# Designing a minibinder against a PqqD family protein

The target is a PqqD family protein from Ktedonobacterales.

Target sequence: MLQRNQAVLWRELAGEAVLLDPQAGCSYNLNQVGTFIWKLLDGAHSPQEIATEIAQYYDIGYEQALLDVEKLIANLQQHNLLLAPPV

Starting minibinder sequence: SPNGPQIHMSFSFVLRRISDTKAIADAKLYEYIGDDPYLVAKIRLTFKKDKKAGEWYLPKLKIVSATKPLTKKEKKVLAVVTDQKIEVLQ

Backbone model:
């Protein structure tokens, strides 16, 4: 299961995660929904389980929640903010 | 969806150590519209090392250029990122 890259420093500011990749010299600020997902990317949740939680918490359809979760995951992977899954 | 999960702000830094006690970071602040980053500001951070305490700190920050004034949120995020950069300098 996907998890946050442990080399990425992060803190929460007013419900929004501020991420720093010290090697790349870049930081990223997630919105509140993105922060909710980021916290669940802990190696113990599948994208489907995260989408179930998002759909319930924000009262939206599961299919839309899964699309949103998968889009954010792809963006986080593109920026090397998640650990690569085992081969 | 404009309210879906997203990265909505980022900083890109170029850090240069000038000496054992001075470093400069040239930072670019971006705001996102959808997946596209847009440059909002260029900022110069000048870091110094207090030789007595042995700790890095930020005595000076200059907004070199900006398309608009930085928001309160952007200033708070910049403070967080600055503290993270000080940790990296140690």
């Amino acid at each position: 299961m996907l998890q946050r890259n442990q080399a990425v420093l992060w803190r929460e500011l007013a419900g929004e995660a501020v991420l720093l990749d010290p090697q790349a010299g870049c930081s990223y600020n997630l919105n509140q929904v993105g922060t909710f997902i980021w916290k669940l990317l802990d190696g113990a949740h599948s994208p489907q389980e995260i989408a179930t939680e998002i759909a319930q918490y924000y009262d939206i359809g599961y299919e839309q929640a899964l699309l949103d979760v998968e889009k954010l995951i792809a963006n986080l992977q593109q920026h090397n903010l998640l650990l690569a899954p085992p081969v | 969806s404009p309210n879906g999960p997203q990265i909505h702000m980022s900083f890109s830094f170029v850090l240069r150590r000038i000496s054992d006690t001075k470093a400069i970071a040239d930072a670019k602040l971006y705001e996102y519209i959808g997946d596209d980053p847009y440059l909002v500001a260029k900022i110069r951070l000048t870091f110094k090392k207090d030789k007595k305490a042995g700790e890095w700190y930020l005595p000076k920050l200059k907004i070199v250029s900006a398309t608009k004034p930085l928001t309160k949120k952007e200033k708070k995020v910049l403070a967080v990122v600055t503290d993270q950069k000080i940790e990296v300098l140690q």

Every structure and every effect on binding described here is computed by a predictive model, and none is measured.

1. What happens with S10P, where the binder's Ser10 sits in its first strand against the target's Tyr28? Computed binding goes down, so the starting design remains the reference, the best design so far, on which each step is built. Pro10 touches the target's Tyr28 and Asn29, but the binder's His8 loses its hydrogen bond to target Glu16. Proline has a constrained backbone and no amide hydrogen, which probably suits a paired strand poorly.

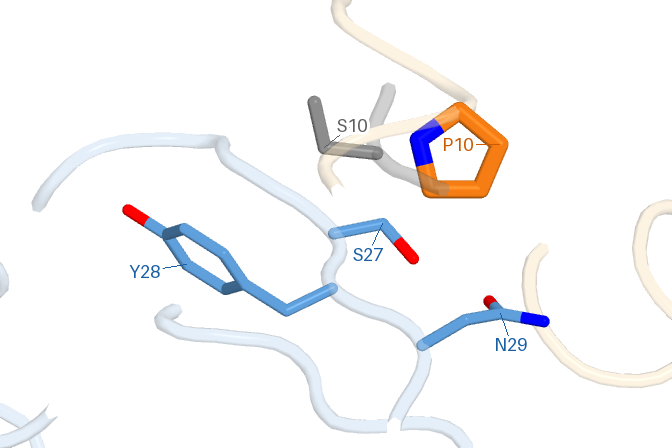
S10P beside target Ser27, Tyr28 and Asn29, with the old side chain in gray, the new one in orange and target residues in blue. Each close-up shows one of several predicted models, with close polar atoms joined by dashes; the description keeps to bonds found in a majority of the models.

2. The binder's loop residue Pro5 nestles among the target's Val33, Ile37, Asp68 and Leu72, so what does P5T do? The variant is predicted to bind far worse and is dropped. Thr5 finds no lasting contact, and hydrogen bonds from the neighboring backbone to target Asn31 disappear. The proline ring likely both fills a largely nonpolar patch and holds the loop in shape.

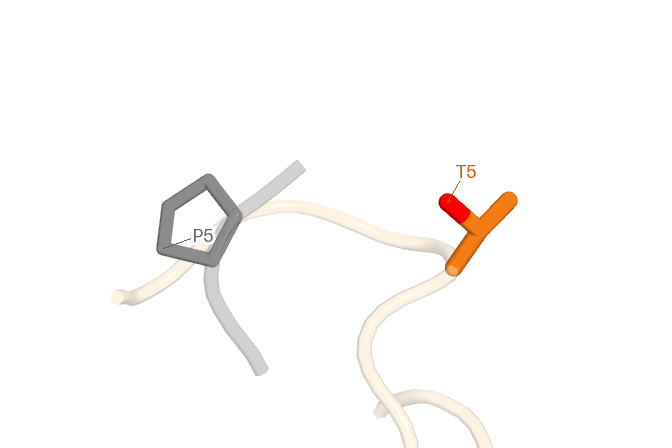
P5T, with the old binder laid onto the new pose and no target residue near enough to draw.

3. How does the binder's helix respond to V80Q, given that Val80 rests on the target's Leu13 and Val18? This design falls far behind in the prediction, and valine stays. The model cannot place the binder with confidence, so there are no new contacts to read. A plausible cause is that a long, polar amide fits badly where a compact hydrocarbon meets hydrophobic partners.

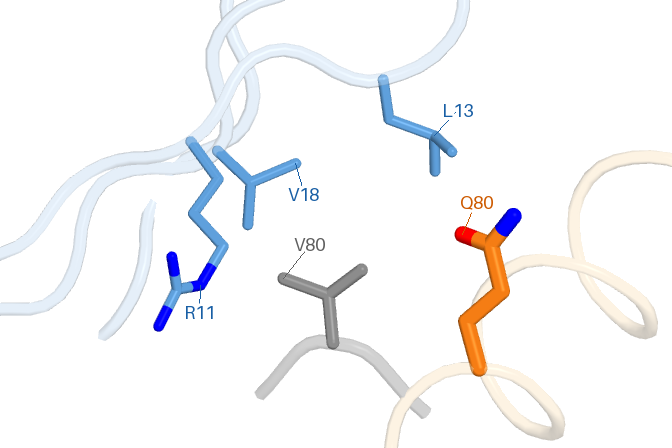
V80Q laid onto the earlier design's pose, near target Arg11, Leu13 and Val18.

4. What about S10A, which removes the hydroxyl from the binder serine lying against target Tyr28? It outperforms the reference in silico and takes its place. Ala10 still touches Tyr28, and the binder's Asp35 gains a hydrogen bond to target Asn75, while some packing elsewhere is lost. The contacts give no clear explanation, though a methyl group may suit the aromatic ring without constraining the backbone as proline does.

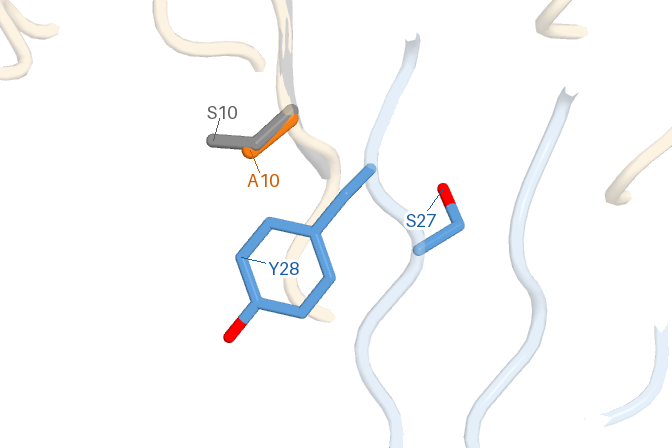
S10A next to target Ser27 and Tyr28.

5. Does S1N matter, when Ser1, at the very start of the binder, has no persistent contact with the target? The model predicts worse binding, so the substitution is not kept. Asn1 has no regular partner either. The binder's Met9 slips off target Asn29 and the packing lost in step 4 returns, but these distant shifts do not explain the result.

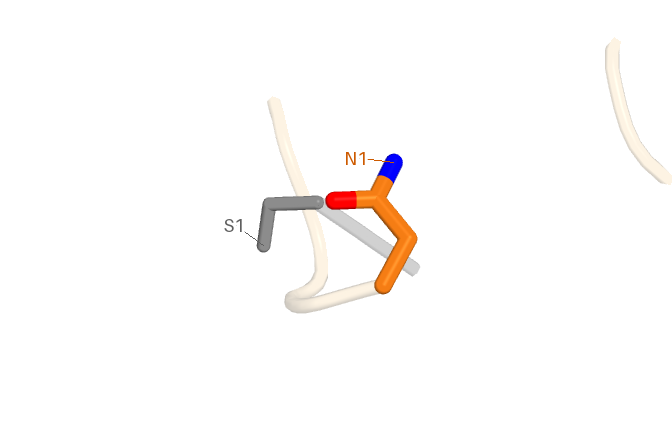
S1N, with the old binder overlaid on the new pose and no target residue within drawing range.

6. What follows from K85L, where the binder's helical Lys85 only grazes target Gly25? Computed binding goes up, and this design becomes the reference. Leu85 settles against target Leu20, and along the binder's strand Phe11 gains contact with target Ser27, although the Asp35 hydrogen bond from step 4 goes. The likely benefit is that a nonpolar side chain covers a hydrophobic spot that the charged lysine left unused.

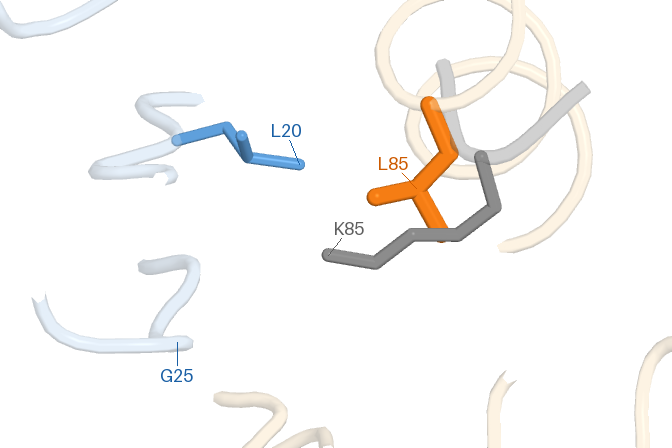
K85L with target Leu20 and Gly25.

7. The binder's Val77 leans from the helix onto target Val18 and Asn29, so how does V77A fare? The prediction is about the same, and the reference keeps valine. Ala77 only brushes the target's Leu13 and Asn29, while the binder's Met9 regains contact with Asn29. Either the valine contributes little, or the neighboring strand makes up for its loss.

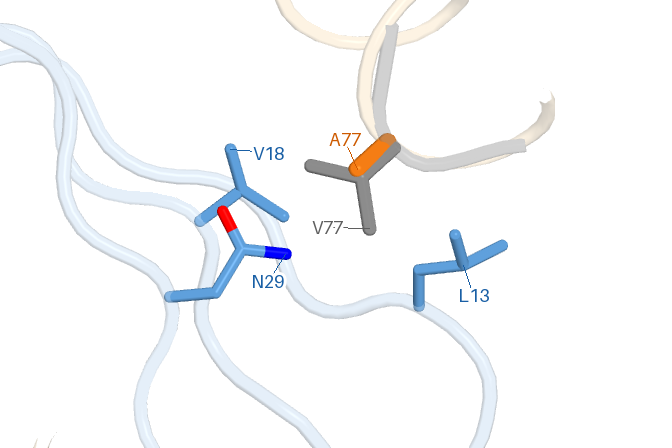
V77A among target Leu13, Val18 and Asn29.

8. What if G4A, Q6E and Y32F arrive together? The binder's loop residues Gly4 and Gln6 hydrogen-bond through their backbones to target Asn31, and Tyr32, in its second strand, skims target Tyr28 and His79. Computed binding holds roughly level, and none is carried forward. Ala4 and Glu6 preserve the Asn31 bonds, as one might expect of backbone interactions, while Phe32 has no stable contact. Opposing effects could be hidden within the combination.

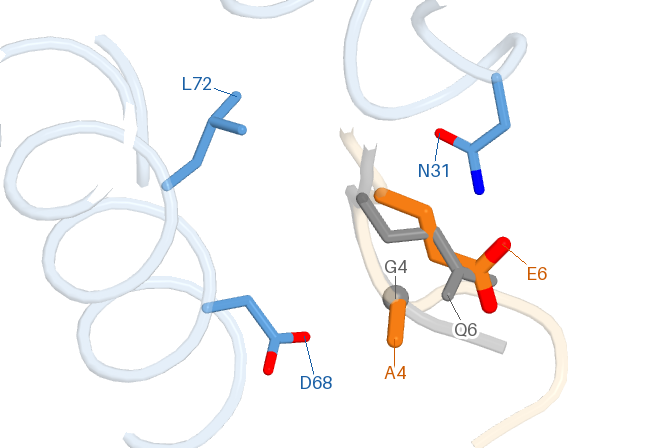
Q6E and G4A near target Asn31, Asp68 and Leu72.

9. How does Q84M turn out, when the binder's helical Gln84 touches target Leu20 and hydrogen-bonds to the backbone of target Val18? It roughly ties with the reference in silico and is not adopted. Met84 gives up the hydrogen bond and spreads across the target's Leu9, Trp10, Arg11 and Leu20. The wider nonpolar contact may simply repay the lost polar one.

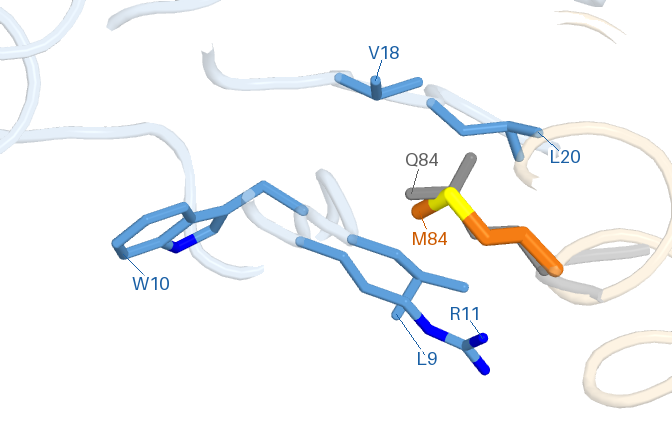
Q84M with target Leu9, Trp10, Arg11, Val18 and Leu20.

10. Asp35, in a binder loop, forms a salt bridge with target Lys71, so what does D35E change? By the model, binding is essentially unchanged, and aspartate remains. Glu35 makes the same salt bridge. A loop and a flexible lysine can presumably absorb the extra methylene while keeping the charges together.

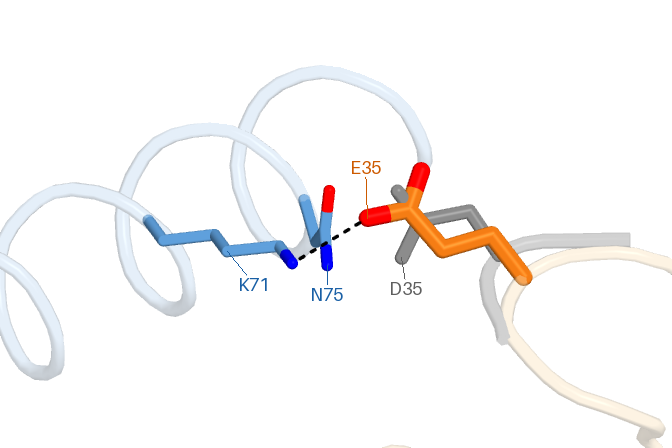
D35E beside target Lys71 and Asn75.

11. What comes of M9Y, where the binder's Met9 pairs backbone to backbone with target Asn29? Predicted binding hardly moves, so the reference stands. Tyr9 keeps that bond and also lies against Asn29, but the binder's Ile7 loses touch with target Leu30 and its His8 sheds some hydrogen bonds. The aromatic ring seems to redistribute contacts along the strand without a net gain.

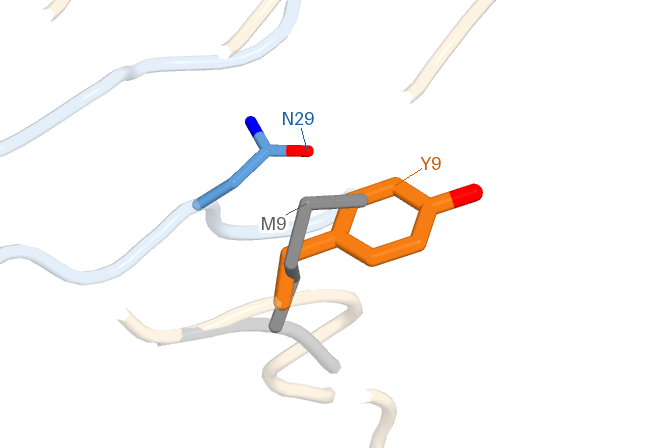
M9Y next to target Asn29.

12. The binder's strand residue His8 hydrogen-bonds to target Glu16 and Asn29 and lies along Leu30 and Asn31, so what is the effect of H8S? The two designs come out about even in the prediction, and histidine is retained. Ser8 keeps the backbone pairing with Asn29 and makes further hydrogen bonds to that residue. This suggests that the backbone matters more here than the imidazole ring, however well connected the ring looks.

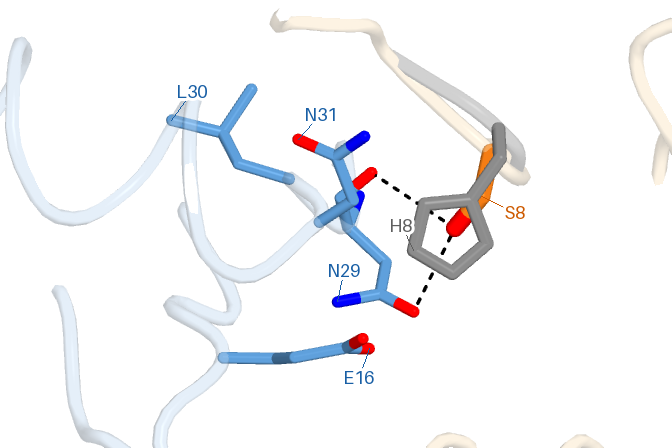
H8S with target Glu16, Asn29, Leu30 and Asn31.

13. What does Q6M do in the binder loop, where Gln6 touches target Asn31 and bonds to it through the backbone? Computed binding stays about where it was, and the reference is unchanged. Met6 reaches the target's Gly34, Asp68 and Leu72 as well as Asn31, but the binder's Pro5 comes away from target Val33 and Ile37. Methionine and proline may be competing for the same patch.

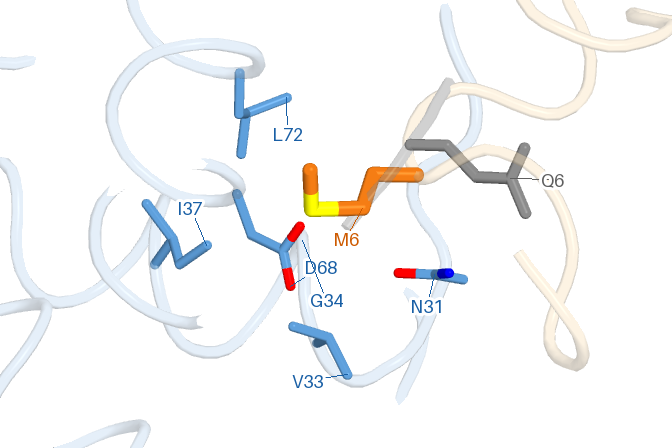
Q6M among target Asn31, Val33, Gly34, Ile37, Asp68 and Leu72.

14. Farther along the binder's strand, Phe13 covers target Leu20, Gly25 and Cys26 and pairs with the Gly25 backbone, so how does F13Q compare? It underperforms in silico and is set aside. Gln13 holds on to Gly25 and adds a hydrogen bond to target Ser27, but no longer meets Leu20 or Cys26. The new polar bond apparently cannot replace a large ring lying over nonpolar surface.

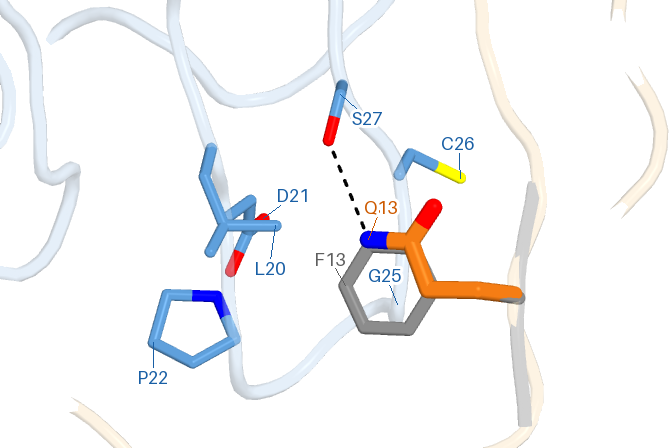
F13Q near target Leu20, Asp21, Pro22, Gly25, Cys26 and Ser27.

15. What happens when E87Q neutralizes Glu87, which forms a salt bridge from the binder's helix to target Arg11? The variant is about as likely to bind, by the model, and glutamate stays. Gln87 loses the bridge and rests against target Leu9 instead. Salt bridges open to water often contribute little, since both charges are well solvated when apart, and that may be the case here.

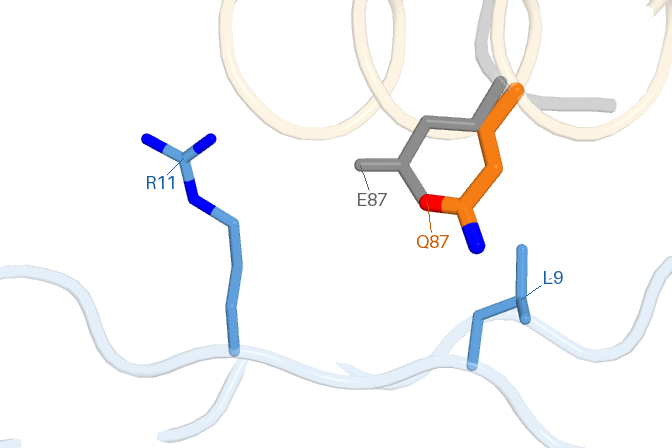
E87Q with target Leu9 and Arg11.

16. How do I7L, M9Q and Q84L behave as a set? In the binder's strand, Ile7 touches target Tyr28 and Leu30, and Met9 pairs with target Asn29; in its helix, Gln84 meets target Leu20 and the Val18 backbone. The design comes out ahead in the prediction and becomes the reference. Leu7 extends its reach to the target's Asn75, Leu76 and Leu81, Gln9 lies against Cys26 and Tyr28, and Leu84 spans Leu9, Trp10, Arg11 and Leu20. The binder's Ala10 and Phe11 gain backbone hydrogen bonds to target Ser27, while its His8 loses side-chain bonds. Broader hydrophobic contact and adjusted strand pairing are plausible causes, but no substitution can be credited alone.

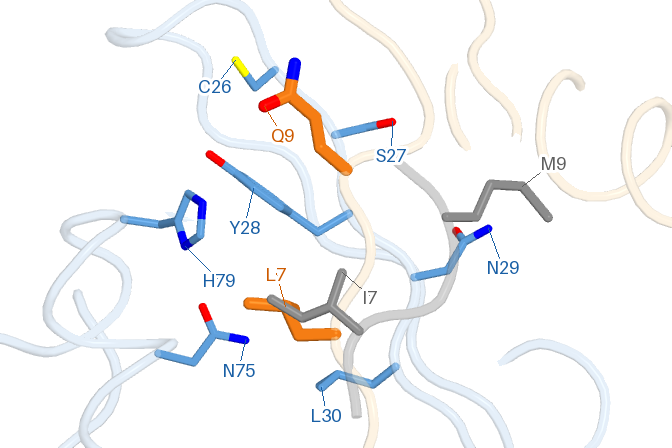
I7L and M9Q with target Cys26, Ser27, Tyr28, Asn29, Leu30, Asn75 and His79.

17. What results from combining N3F, V81H and L85V? The binder's loop residue Asn3 just reaches target Val33, its helical Val81 lightly touches target Val18, Leu20 and Ser27, and its Leu85 sits on target Leu20. The combination is predicted to bind worse and is discarded. Phe3 finds no regular partner, His81 makes only glancing contact, and Val85 scarcely reaches Leu20. Uncovering Leu20 would fit the lesson of step 6, though the other substitutions may share the blame.

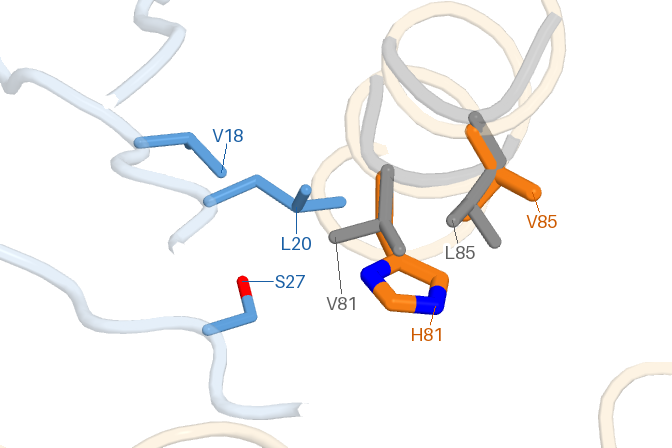
V81H and L85V beside target Val18, Leu20 and Ser27.

18. Where do H8S, F13N and V80G together leave the design? The binder's His8 now pairs only with the backbone of target Asn29, its Phe13 covers target Leu20, Gly25 and Cys26, and its Val80 presses on target Leu13 and Val18. Computed binding goes down sharply, and the reference holds. Ser8 keeps the pairing, Asn13 retains only Gly25, and Gly80 has little left with which to meet its partners. Since H8S alone made little difference earlier, the hydrophobic losses at positions 13 and 80 are the likelier causes, and glycine may also loosen the helix.

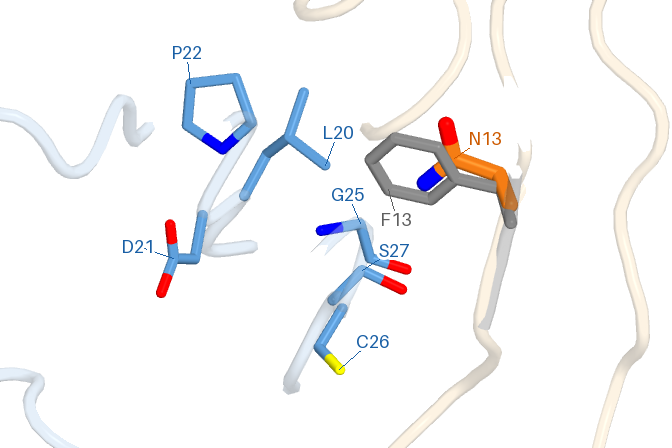
F13N with target Leu20, Asp21, Pro22, Gly25, Cys26 and Ser27.

19. The binder's strand residue Gln9 lies against target Cys26 and Tyr28, so what does Q9A do? The model sees little difference in binding, and glutamine is kept. Ala9 still touches Tyr28 but not Cys26, and the binder's Phe11 loses a hydrogen bond to target Ser27. The glutamine side chain therefore appears to add little in this setting.

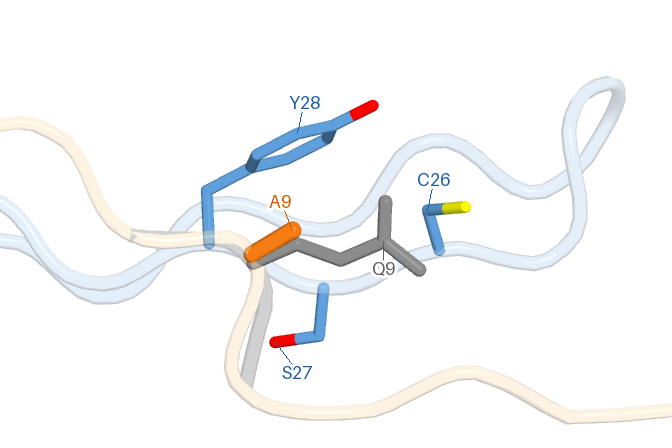
Q9A next to target Cys26, Ser27 and Tyr28.

The best design overall is the reference from step 16, which carries I7L, M9Q, S10A, Q84L and K85L. It is predicted to bind far better than the starting design, and its interface is modelled with confidence.

Final minibinder sequence: SPNGPQLHQAFSFVLRRISDTKAIADAKLYEYIGDDPYLVAKIRLTFKKDKKAGEWYLPKLKIVSATKPLTKKEKKVLAVVTDLLIEVLQ

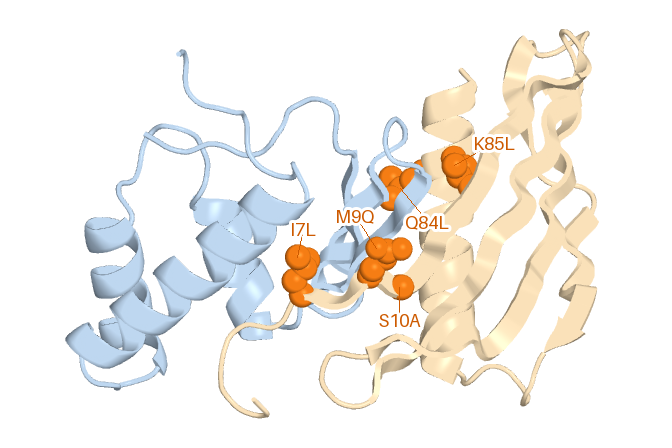
The whole final complex, with the target in pale blue, the binder in pale orange and the side chains that differ from the start as orange spheres.

What, then, does this target want from a binder? The predictions favor a strand that pairs with the target's backbone from Gly25 to Asn29, with nonpolar anchors at both ends. At one end, the binder's Pro5 fits against the target's helices, and Leu7, introduced as part of a favorable combination, reaches from target Tyr28 to Leu76 and Leu81. At the other, the binder's Phe13 covers target Leu20 and Cys26. Between them, alanine is preferred to serine or proline at position 10.

On the binder's helix, the predictions favor a hydrophobic face, with Val80 against target Leu13 and Val18, and Leu85 against target Leu20. The binder's Leu84 extends that face, though its own contribution is untested and methionine makes similar contacts without a computed gain. Binder positions 6, 8, 9, 35, 77 and 87 tolerate the single substitutions tried, so a visible contact need not be an important one. What the predictions argue against is putting proline within the paired strand, giving up Pro5, or replacing the hydrophobic side chains at positions 13 and 80 with polar ones.